# Mutating a nanobody against barstar

The target was barstar (barnase inhibitor) from Lachnospiraceae.

Target sequence: MKNVLLSADGDIKVYSVPDIVEKNLEKIADEFSFEGGLFDVEDFIDWLNKYKYPYKKSVYIETIGCVGDVDELPDQYKNCKWYNF

Starting nanobody, numbered sequentially along the chain: QVQLVESGGGLVQAGGSLRLSCAASGSTSGISSMGWYRQAPGKQRDFLAVISRDGDPTYADSVKGRFTISRDNAKNTAYLQMNSLKVEDTAVYYCAALVNDGRPTMYWGQGTQVTVSS

Co-folded model of the target and the binder:
């Protein structure tokens, strides 16, 4: 499991996801959009947990708010992959 | 900002093959994934395939094993190889590209007609 940052025109949310999801974050998030997904972090996580990786679920960690750039991120998240819907 | 032009559609007999092309132009540096959809008259638009920036494909179950998506990033072009075509594959085929330049935006081609005769 690895942490990723997800946002959709608002607060950045931290999720713990399977290593394969973190490794392929852009590809998997793009697939969600092509399969008619909404641009919504919670819907993306629900889709992962129900349809793609039901046996190794992604979990919410925390919301770290809205930041203007990477330098404003907490140190523990500065190297996390970030996808903005 | 991104324009997509499909080509390669036409009339083909059942069991035959076609190769569709989709050339992207304009502000193409932000393209992440490219994909194909189709729409038959009176039906909703169906997802067929998507290919990531790195060339990893995903297929709808309805076309898996018969259709192959590929891309040439140097040409900003995606391809759909369609084999073992059936009358049920008759539709307008649309190219799509996801441009991720801060926010994802989906761009669409105008479509190309594919007609499969028995």
């Amino acid at each position: 499991m690895k942490n990723v940052l997800l946002s959709a025109d608002g607060d950045i949310k931290v999720y713990s996801v399977p290593d394969i999801v973190e490794k392929n974050l852009e590809k998997i998030a793009d697939e969600f959009s092509f399969e008619g997904g909404l641009f919504d972090v919670e819907d993306f996580i629900d889709w992962l947990n129900k349809y793609k990786y039901p046996y190794k679920k992604s979990v919410y960690i925390e919301t770290i708010g809205c930041v203007g750039d990477v330098d404003e991120l907490p140190d523990q998240y500065k190297n996390c992959k970030w996808y903005n819907f | 900002q991104v324009q997509l032009v499909e080509s390669g559609g036409g009339l083909v007999q059942a069991g035959g093959s076609l190769r569709l092309s989709c050339a992207a132009s304009g502000s193409t540096s932000g393209i992440s994934s490219m994909g194909w959809y189709r729409q038959a008259p009176g039906k909703q638009r169906d997802f067929l395939a998507v290919i990531s920036r790195d060339g990893d494909p995903t297929y709808a179950d309805s076309v898996k094993g018969r259709f192959t998506i590929s891309r040439d990033n140097a040409k900003n072009t995606a391809y759909l190889q369609m084999n073992s075509l059936k009358v049920e594959d008759t539709a307008v085929y649309y190219c799509a590209a996801l441009v991720n330049d801060g926010r994802p935006t989906m761009y669409w081609g105008q479509g190309t007609q594919v007609t499969v005769s028995s």

All structures and binding effects here were computed rather than measured, and they may be mistaken.

## CDR2 and CDR3 at the helix and C-terminus

Round 1 made Ser52→Trp and Asn100→Leu in the starting nanobody, the first reference. Ser52 had rested against target Lys27, and Asn100 had grazed target Tyr83 and Asn84. Our calculations indicated that the pair strongly disfavored complex formation. The variant could not be placed reliably and was dropped; tryptophan may have been too bulky.

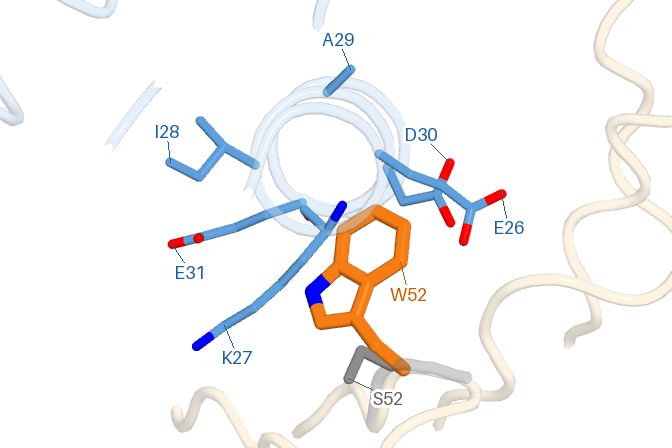
Ser52→Trp overlaid on the earlier pose near target Lys27, Asp30 and Glu31, with the old side chain gray, the new one orange and target residues blue. Dashes in these pictures mark polar contacts in a single prediction; some don't hold up in repeat predictions, and the text doesn't count them.

Round 2 combined Arg53→Lys, Ala96→Thr and Gly102→Met. Arg53 had formed a salt bridge with target Glu26, Ala96 had brushed target Phe34, and the Gly102 backbone had hydrogen-bonded to target Asn84. Against the reference, predicted binding was far weaker. No dependable pose emerged, and the reference stood. Losing glycine's flexibility could have disturbed CDR3, though no mutation was isolated.

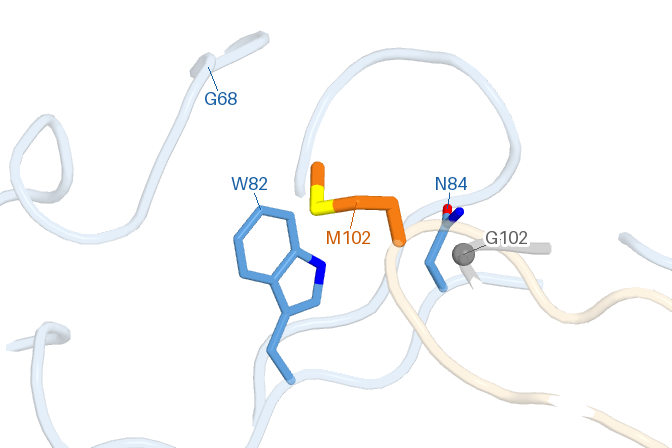
Gly102→Met with target Gly68, Trp82 and Asn84.

Round 3 paired Asn100→His, beside target Tyr83 and Asn84, with Pro104→Val, where proline had lain against target Phe39 and Phe85. Adding these was expected to make binding much tighter, and the variant became the reference. His100 met target Glu26 and Tyr83 and hydrogen-bonded to Asp30, which also gained a backbone hydrogen bond from binder Ser33. Val104 contacted target Tyr83 and Phe85 and bonded backbone to backbone with Asn84. Unlike proline, valine has an amide hydrogen to donate, which plausibly helped.

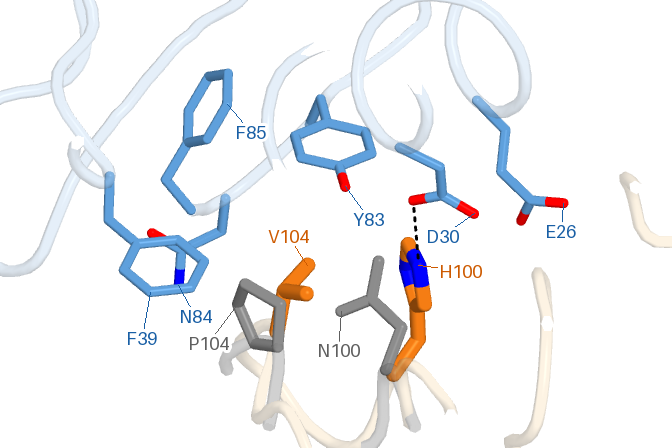
Pro104→Val and Asn100→His with target Glu26, Asp30, Tyr83, Asn84 and Phe85.

Round 4 made Ser52→Tyr, next to target Lys27, and Pro57→Ala, which had no lasting target contact. The calculations indicated that the pair favored complex formation, and both were carried forward. Tyr52 spread across target Lys27, Asp30 and Glu31, while Ala57 stayed clear. Binder Asp54 gained a salt bridge to Lys27, and binder Arg103 and Met106 reached target Asn84 and Phe39, respectively, though the Ser33 backbone bond disappeared. A ring with a polar tip probably suited this charged surface, but Ala57 may also have reshaped the loop.

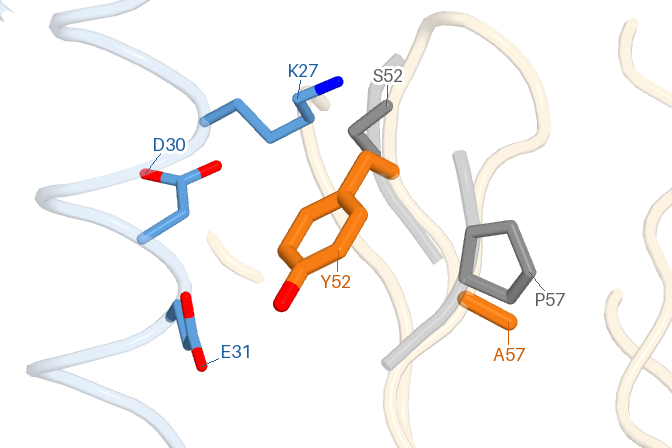
Ser52→Tyr and Pro57→Ala with target Lys27, Asp30 and Glu31.

Round 5 tested Gly30→Arg and Arg103→Lys. Gly30 had made no steady contact, while Arg103 had paired with target Asp9 and leaned on Asn84. Compared with the reference, predicted binding was about equivalent, and neither mutation was kept. Arg30 found no partner, Lys103 retained the salt bridge and met target Phe85, and binder Met106 left target Phe39. Either positive side chain apparently could serve Asp9.

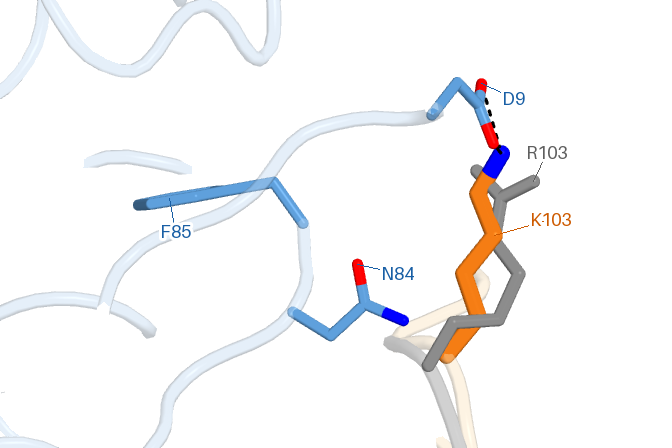
Arg103→Lys with target Asp9, Asn84 and Phe85.

## Around target Asp30 and Phe34

Round 6 introduced Asp56→Tyr, Ala96→Val and Leu98→Gly. Asp56 had formed a salt bridge with target Lys27, Ala96 had skimmed target Phe34, and Leu98 had covered target Asp30, Ser33 and Phe34. These changes were expected to make binding far weaker and were discarded. The binding arrangement became uncertain, perhaps because removing leucine left a gap beside Phe34.

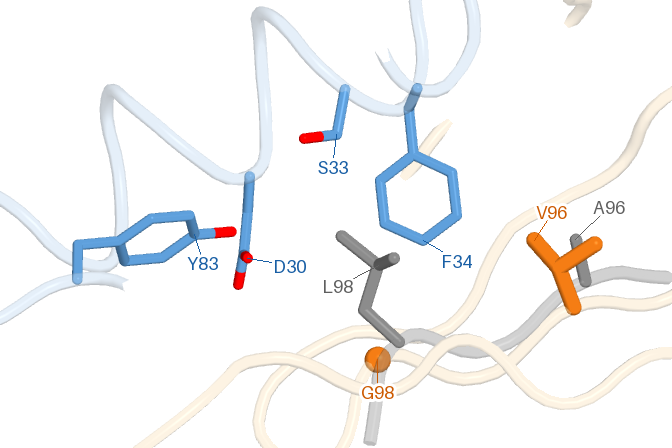
Leu98→Gly and Ala96→Val with target Asp30, Ser33, Phe34 and Tyr83.

Round 7 made Tyr52→Glu and Val104→Asn. Tyr52 had spanned target Lys27, Asp30 and Glu31, and Val104 had contacted target Tyr83 and bonded to the Asn84 backbone. Our calculations indicated that the pair strongly disfavored the complex, so the reference stayed. Glu52 still touched Lys27 but sat near Asp30, where like charges probably repelled. Asn104 hydrogen-bonded to Tyr83 and met target Phe39 and Phe85, but lacked the backbone bond. Binder Ser33, Leu98 and Arg103 also lost packing against target Asp30, Phe34 and Asn84, respectively.

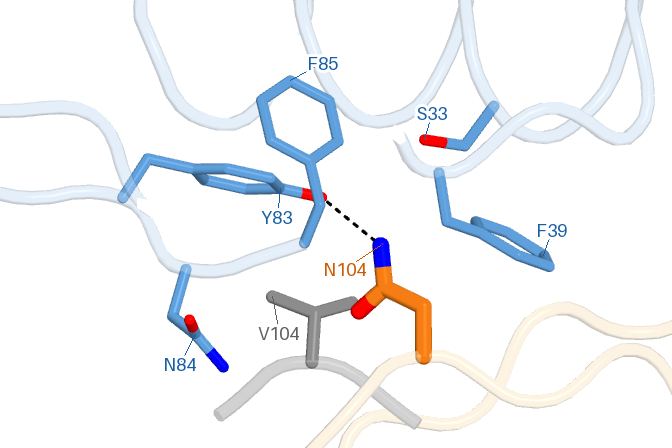
Val104→Asn with target Phe39, Tyr83, Asn84 and Phe85.

Round 8 combined Ser32→Asp with Leu98→Ser, again altering the residue over target Phe34. Ser32 had touched target Glu26 and hydrogen-bonded to Asp30. Relative to the reference, modelled binding was far weaker. The variant had no trustworthy placement and was set aside. Aspartate likely clashed in charge with both acidic neighbors, and serine offered little nonpolar cover.

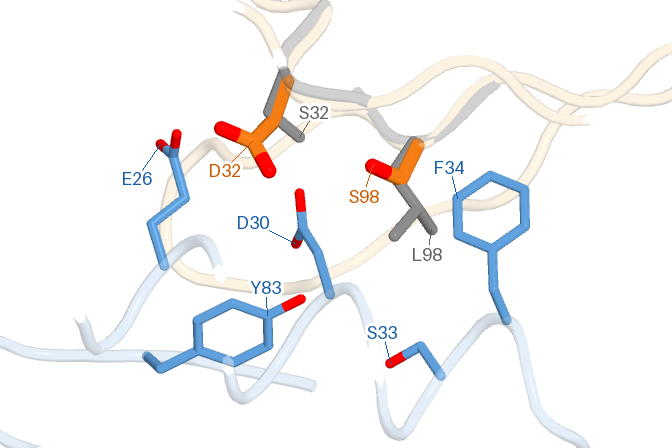
Leu98→Ser and Ser32→Asp overlaid on the earlier pose near target Glu26, Asp30 and Phe34.

## The edges of the interface

Round 9 made Asp56→Asn, His100→Asn and Arg103→Lys. Asp56 had paired with target Lys27, His100 had engaged target Glu26, Asp30 and Tyr83, and Arg103 had held target Asp9 and touched Asn84. Together these were predicted to make binding tighter, and all entered the reference. Asn56 and Asn100 only grazed Lys27 and Glu26, respectively, while Lys103 kept its salt bridge and hydrogen-bonded to the backbone of target Phe85. With several interactions surrendered, the contacts did not readily explain the gain. Histidine's dispensability did suggest that Val104 had mattered in round 3.

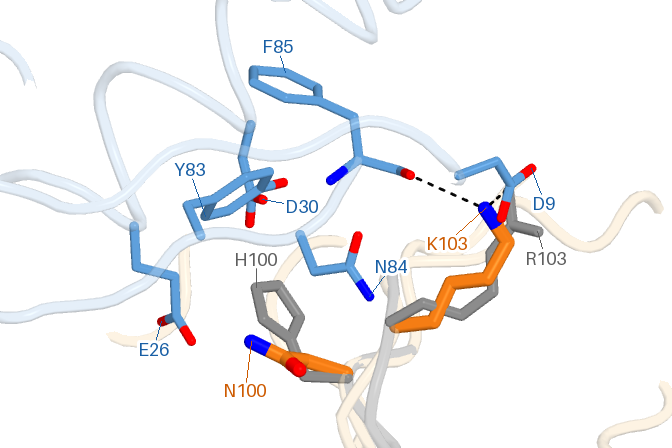
Arg103→Lys and His100→Asn with target Asp9, Glu26, Asp30, Tyr83 and Phe85.

Round 10 tried Gly35→Leu and Thr58→His. Gly35 had lain just within reach of target Phe34, and Thr58 of target Glu31 and Glu35. The calculations indicated that the pair heavily disfavored complex formation, and it was dropped. No pose was well supported. The light original contacts may have reflected tight space rather than room to grow.

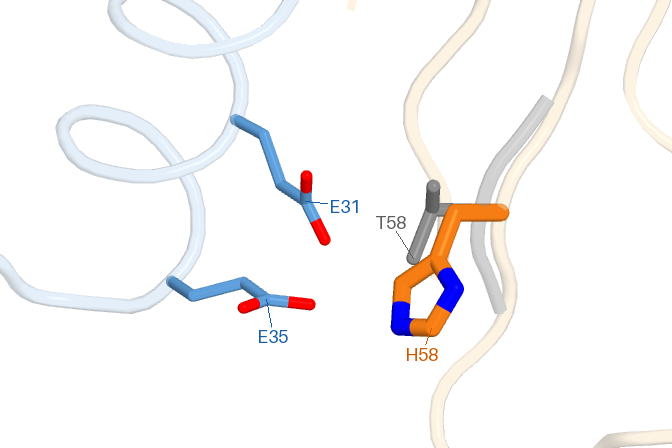
Thr58→His overlaid on the earlier pose near target Glu31 and Glu35.

Round 11 made Tyr52→Phe, over target Lys27, Asp30 and Glu31, and Val104→Phe, beside target Tyr83 and Asn84. Against the reference, predicted binding was much weaker. The complex was too uncertain to read, and neither mutation was kept. The missing hydroxyl at 52, the extra bulk at 104, or both could have been responsible.

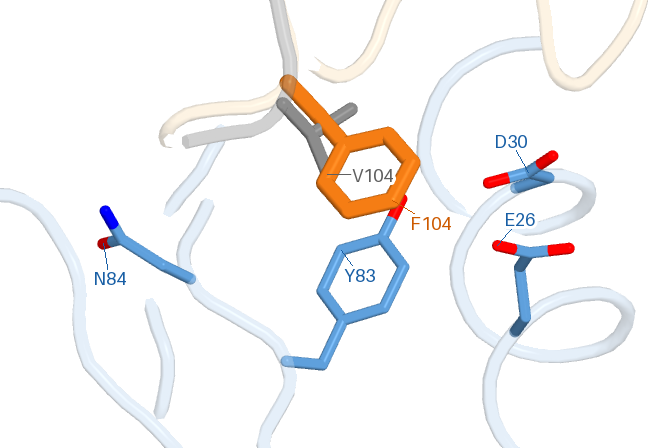
Val104→Phe with target Glu26, Asp30, Tyr83 and Asn84.

## The three loops along the helix

Round 12 paired Ser33→Val with Gly35→Trp. Binder Ser33 had hydrogen-bonded to target Asp30 and touched Phe34, which Gly35 also bordered. Adding these was expected to weaken binding greatly, so the reference remained. No reliable arrangement was found. Valine could not supply serine's side-chain hydrogen bond, and tryptophan, like leucine earlier, probably crowded Phe34.

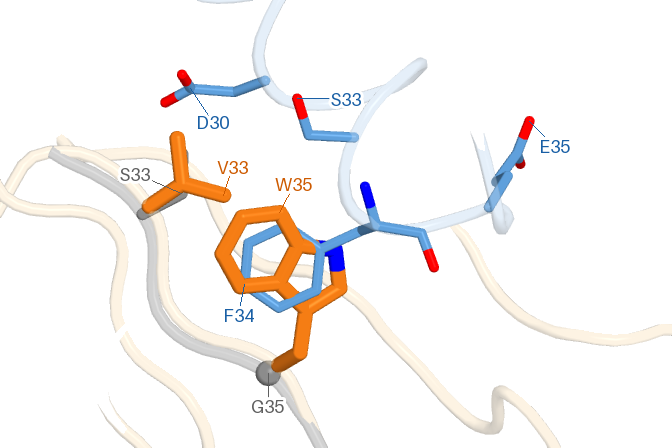
Ser33→Val and Gly35→Trp overlaid on the earlier pose near target Asp30, Ser33 and Phe34.

Round 13 combined Ser33→Asp, Tyr52→Leu and Arg53→Ser. These residues had, respectively, bonded to target Asp30, covered target Lys27, Asp30 and Glu31, and paired with target Glu26. Our calculations indicated that the trio strongly disfavored complex formation. The variant could not be positioned with confidence and was discarded. Adding negative charge while removing positive charge likely suited this acidic helix poorly.

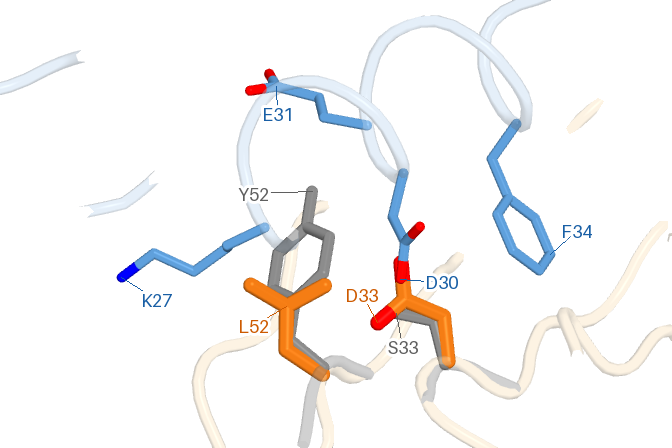
Ser33→Asp and Tyr52→Leu overlaid on the earlier pose near target Lys27, Asp30, Glu31 and Phe34.

Round 14 made Arg53→Ser and Lys103→Arg, at the salt bridges to target Glu26 and Asp9. Compared with the reference, computed binding was weaker, and the pair was not adopted. Ser53 scarcely reached Glu26. Arg103 lay against target Asn84 and Phe85 and kept the bond to the Phe85 backbone, but missed Asp9. Losing both salt bridges probably mattered, although arginine had reached Asp9 in earlier designs.

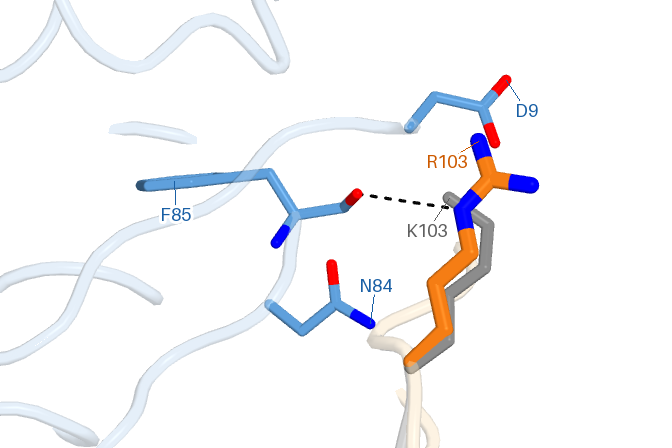
Lys103→Arg with target Asp9, Asn84 and Phe85.

Round 15 tested Val50→Pro, against target Phe34, with Tyr52→Phe, over target Lys27, Asp30 and Glu31. The pair was predicted to make binding weaker and was dropped. Pro50 still met Phe34, but binder Ala96 lost its contact there, and Phe52 retained only Lys27. Tyrosine's hydroxyl may have helped seat the ring, though proline could also have distorted its strand.

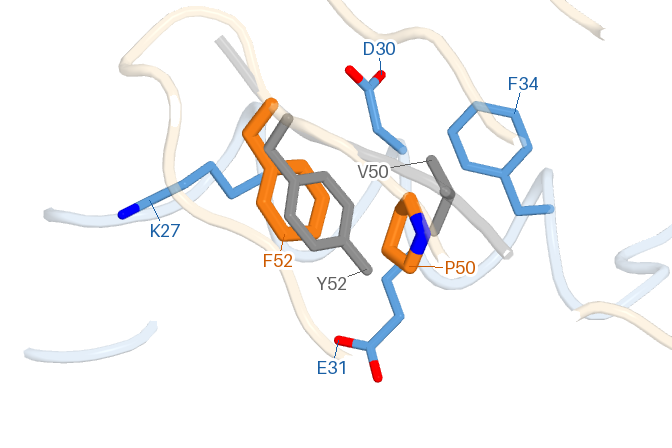
Tyr52→Phe and Val50→Pro with target Lys27, Asp30, Glu31 and Phe34.

Round 16 made Asp54→Trp and Leu98→Trp. Asp54 had formed a salt bridge with target Lys27, and Leu98 had rested on target Asp30 and Phe34. The calculations indicated that the pair strongly disfavored the complex, and the reference was retained. No credible pose resulted. The salt bridge was forfeited, and tryptophan may have overfilled a space that glycine and serine had underfilled.

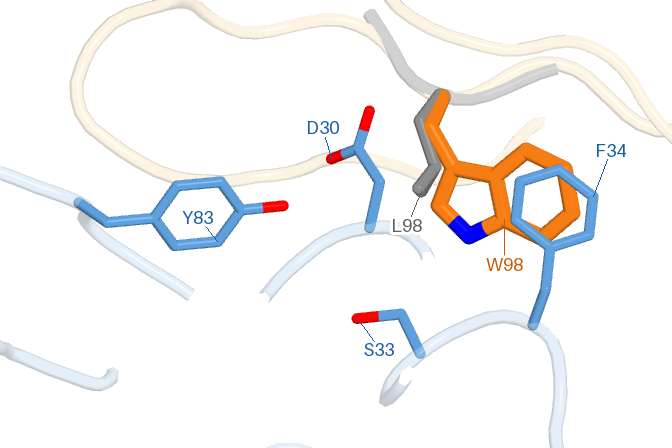
Leu98→Trp overlaid on the earlier pose near target Asp30, Ser33, Phe34 and Tyr83.

## What the target asked of a binder

The round 9 design was the best overall, with a confidently modelled interface and far stronger predicted binding than the start. It carried Ser52→Tyr, Asp56→Asn, Pro57→Ala, Arg103→Lys and Pro104→Val.

Final sequence: QVQLVESGGGLVQAGGSLRLSCAASGSTSGISSMGWYRQAPGKQRDFLAVIYRDGNATYADSVKGRFTISRDNAKNTAYLQMNSLKVEDTAVYYCAALVNDGKVTMYWGQGTQVTVSS

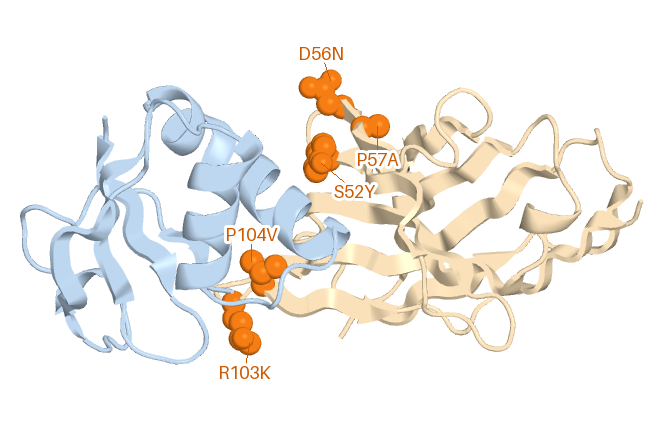
The final complex, with the target pale blue, the binder pale orange and side chains that differ from the start as orange spheres.

The predictions favored a close-fitting, largely nonpolar cradle for target Phe34, built from binder Tyr37, Phe47, Val50, Ala96, Leu98 and Met106, with glycine at 35. Along the charged helix they favored small hydrogen-bonding serines at 32 and 33 for target Asp30, tyrosine across Lys27, Asp30 and Glu31 at 52, Arg53 for Glu26, and Asp54 for Lys27. Near the target's C-terminus, they favored Gly102 and a compact Val104 making backbone bonds to Asn84, with a positive residue at 103 reaching Asp9.

The calculations argued against acidic side chains facing Asp30, added bulk at 35, much smaller or larger residues at 98, and giving up the Glu26 salt bridge. Because every round combined mutations, these single-position preferences remained inferences.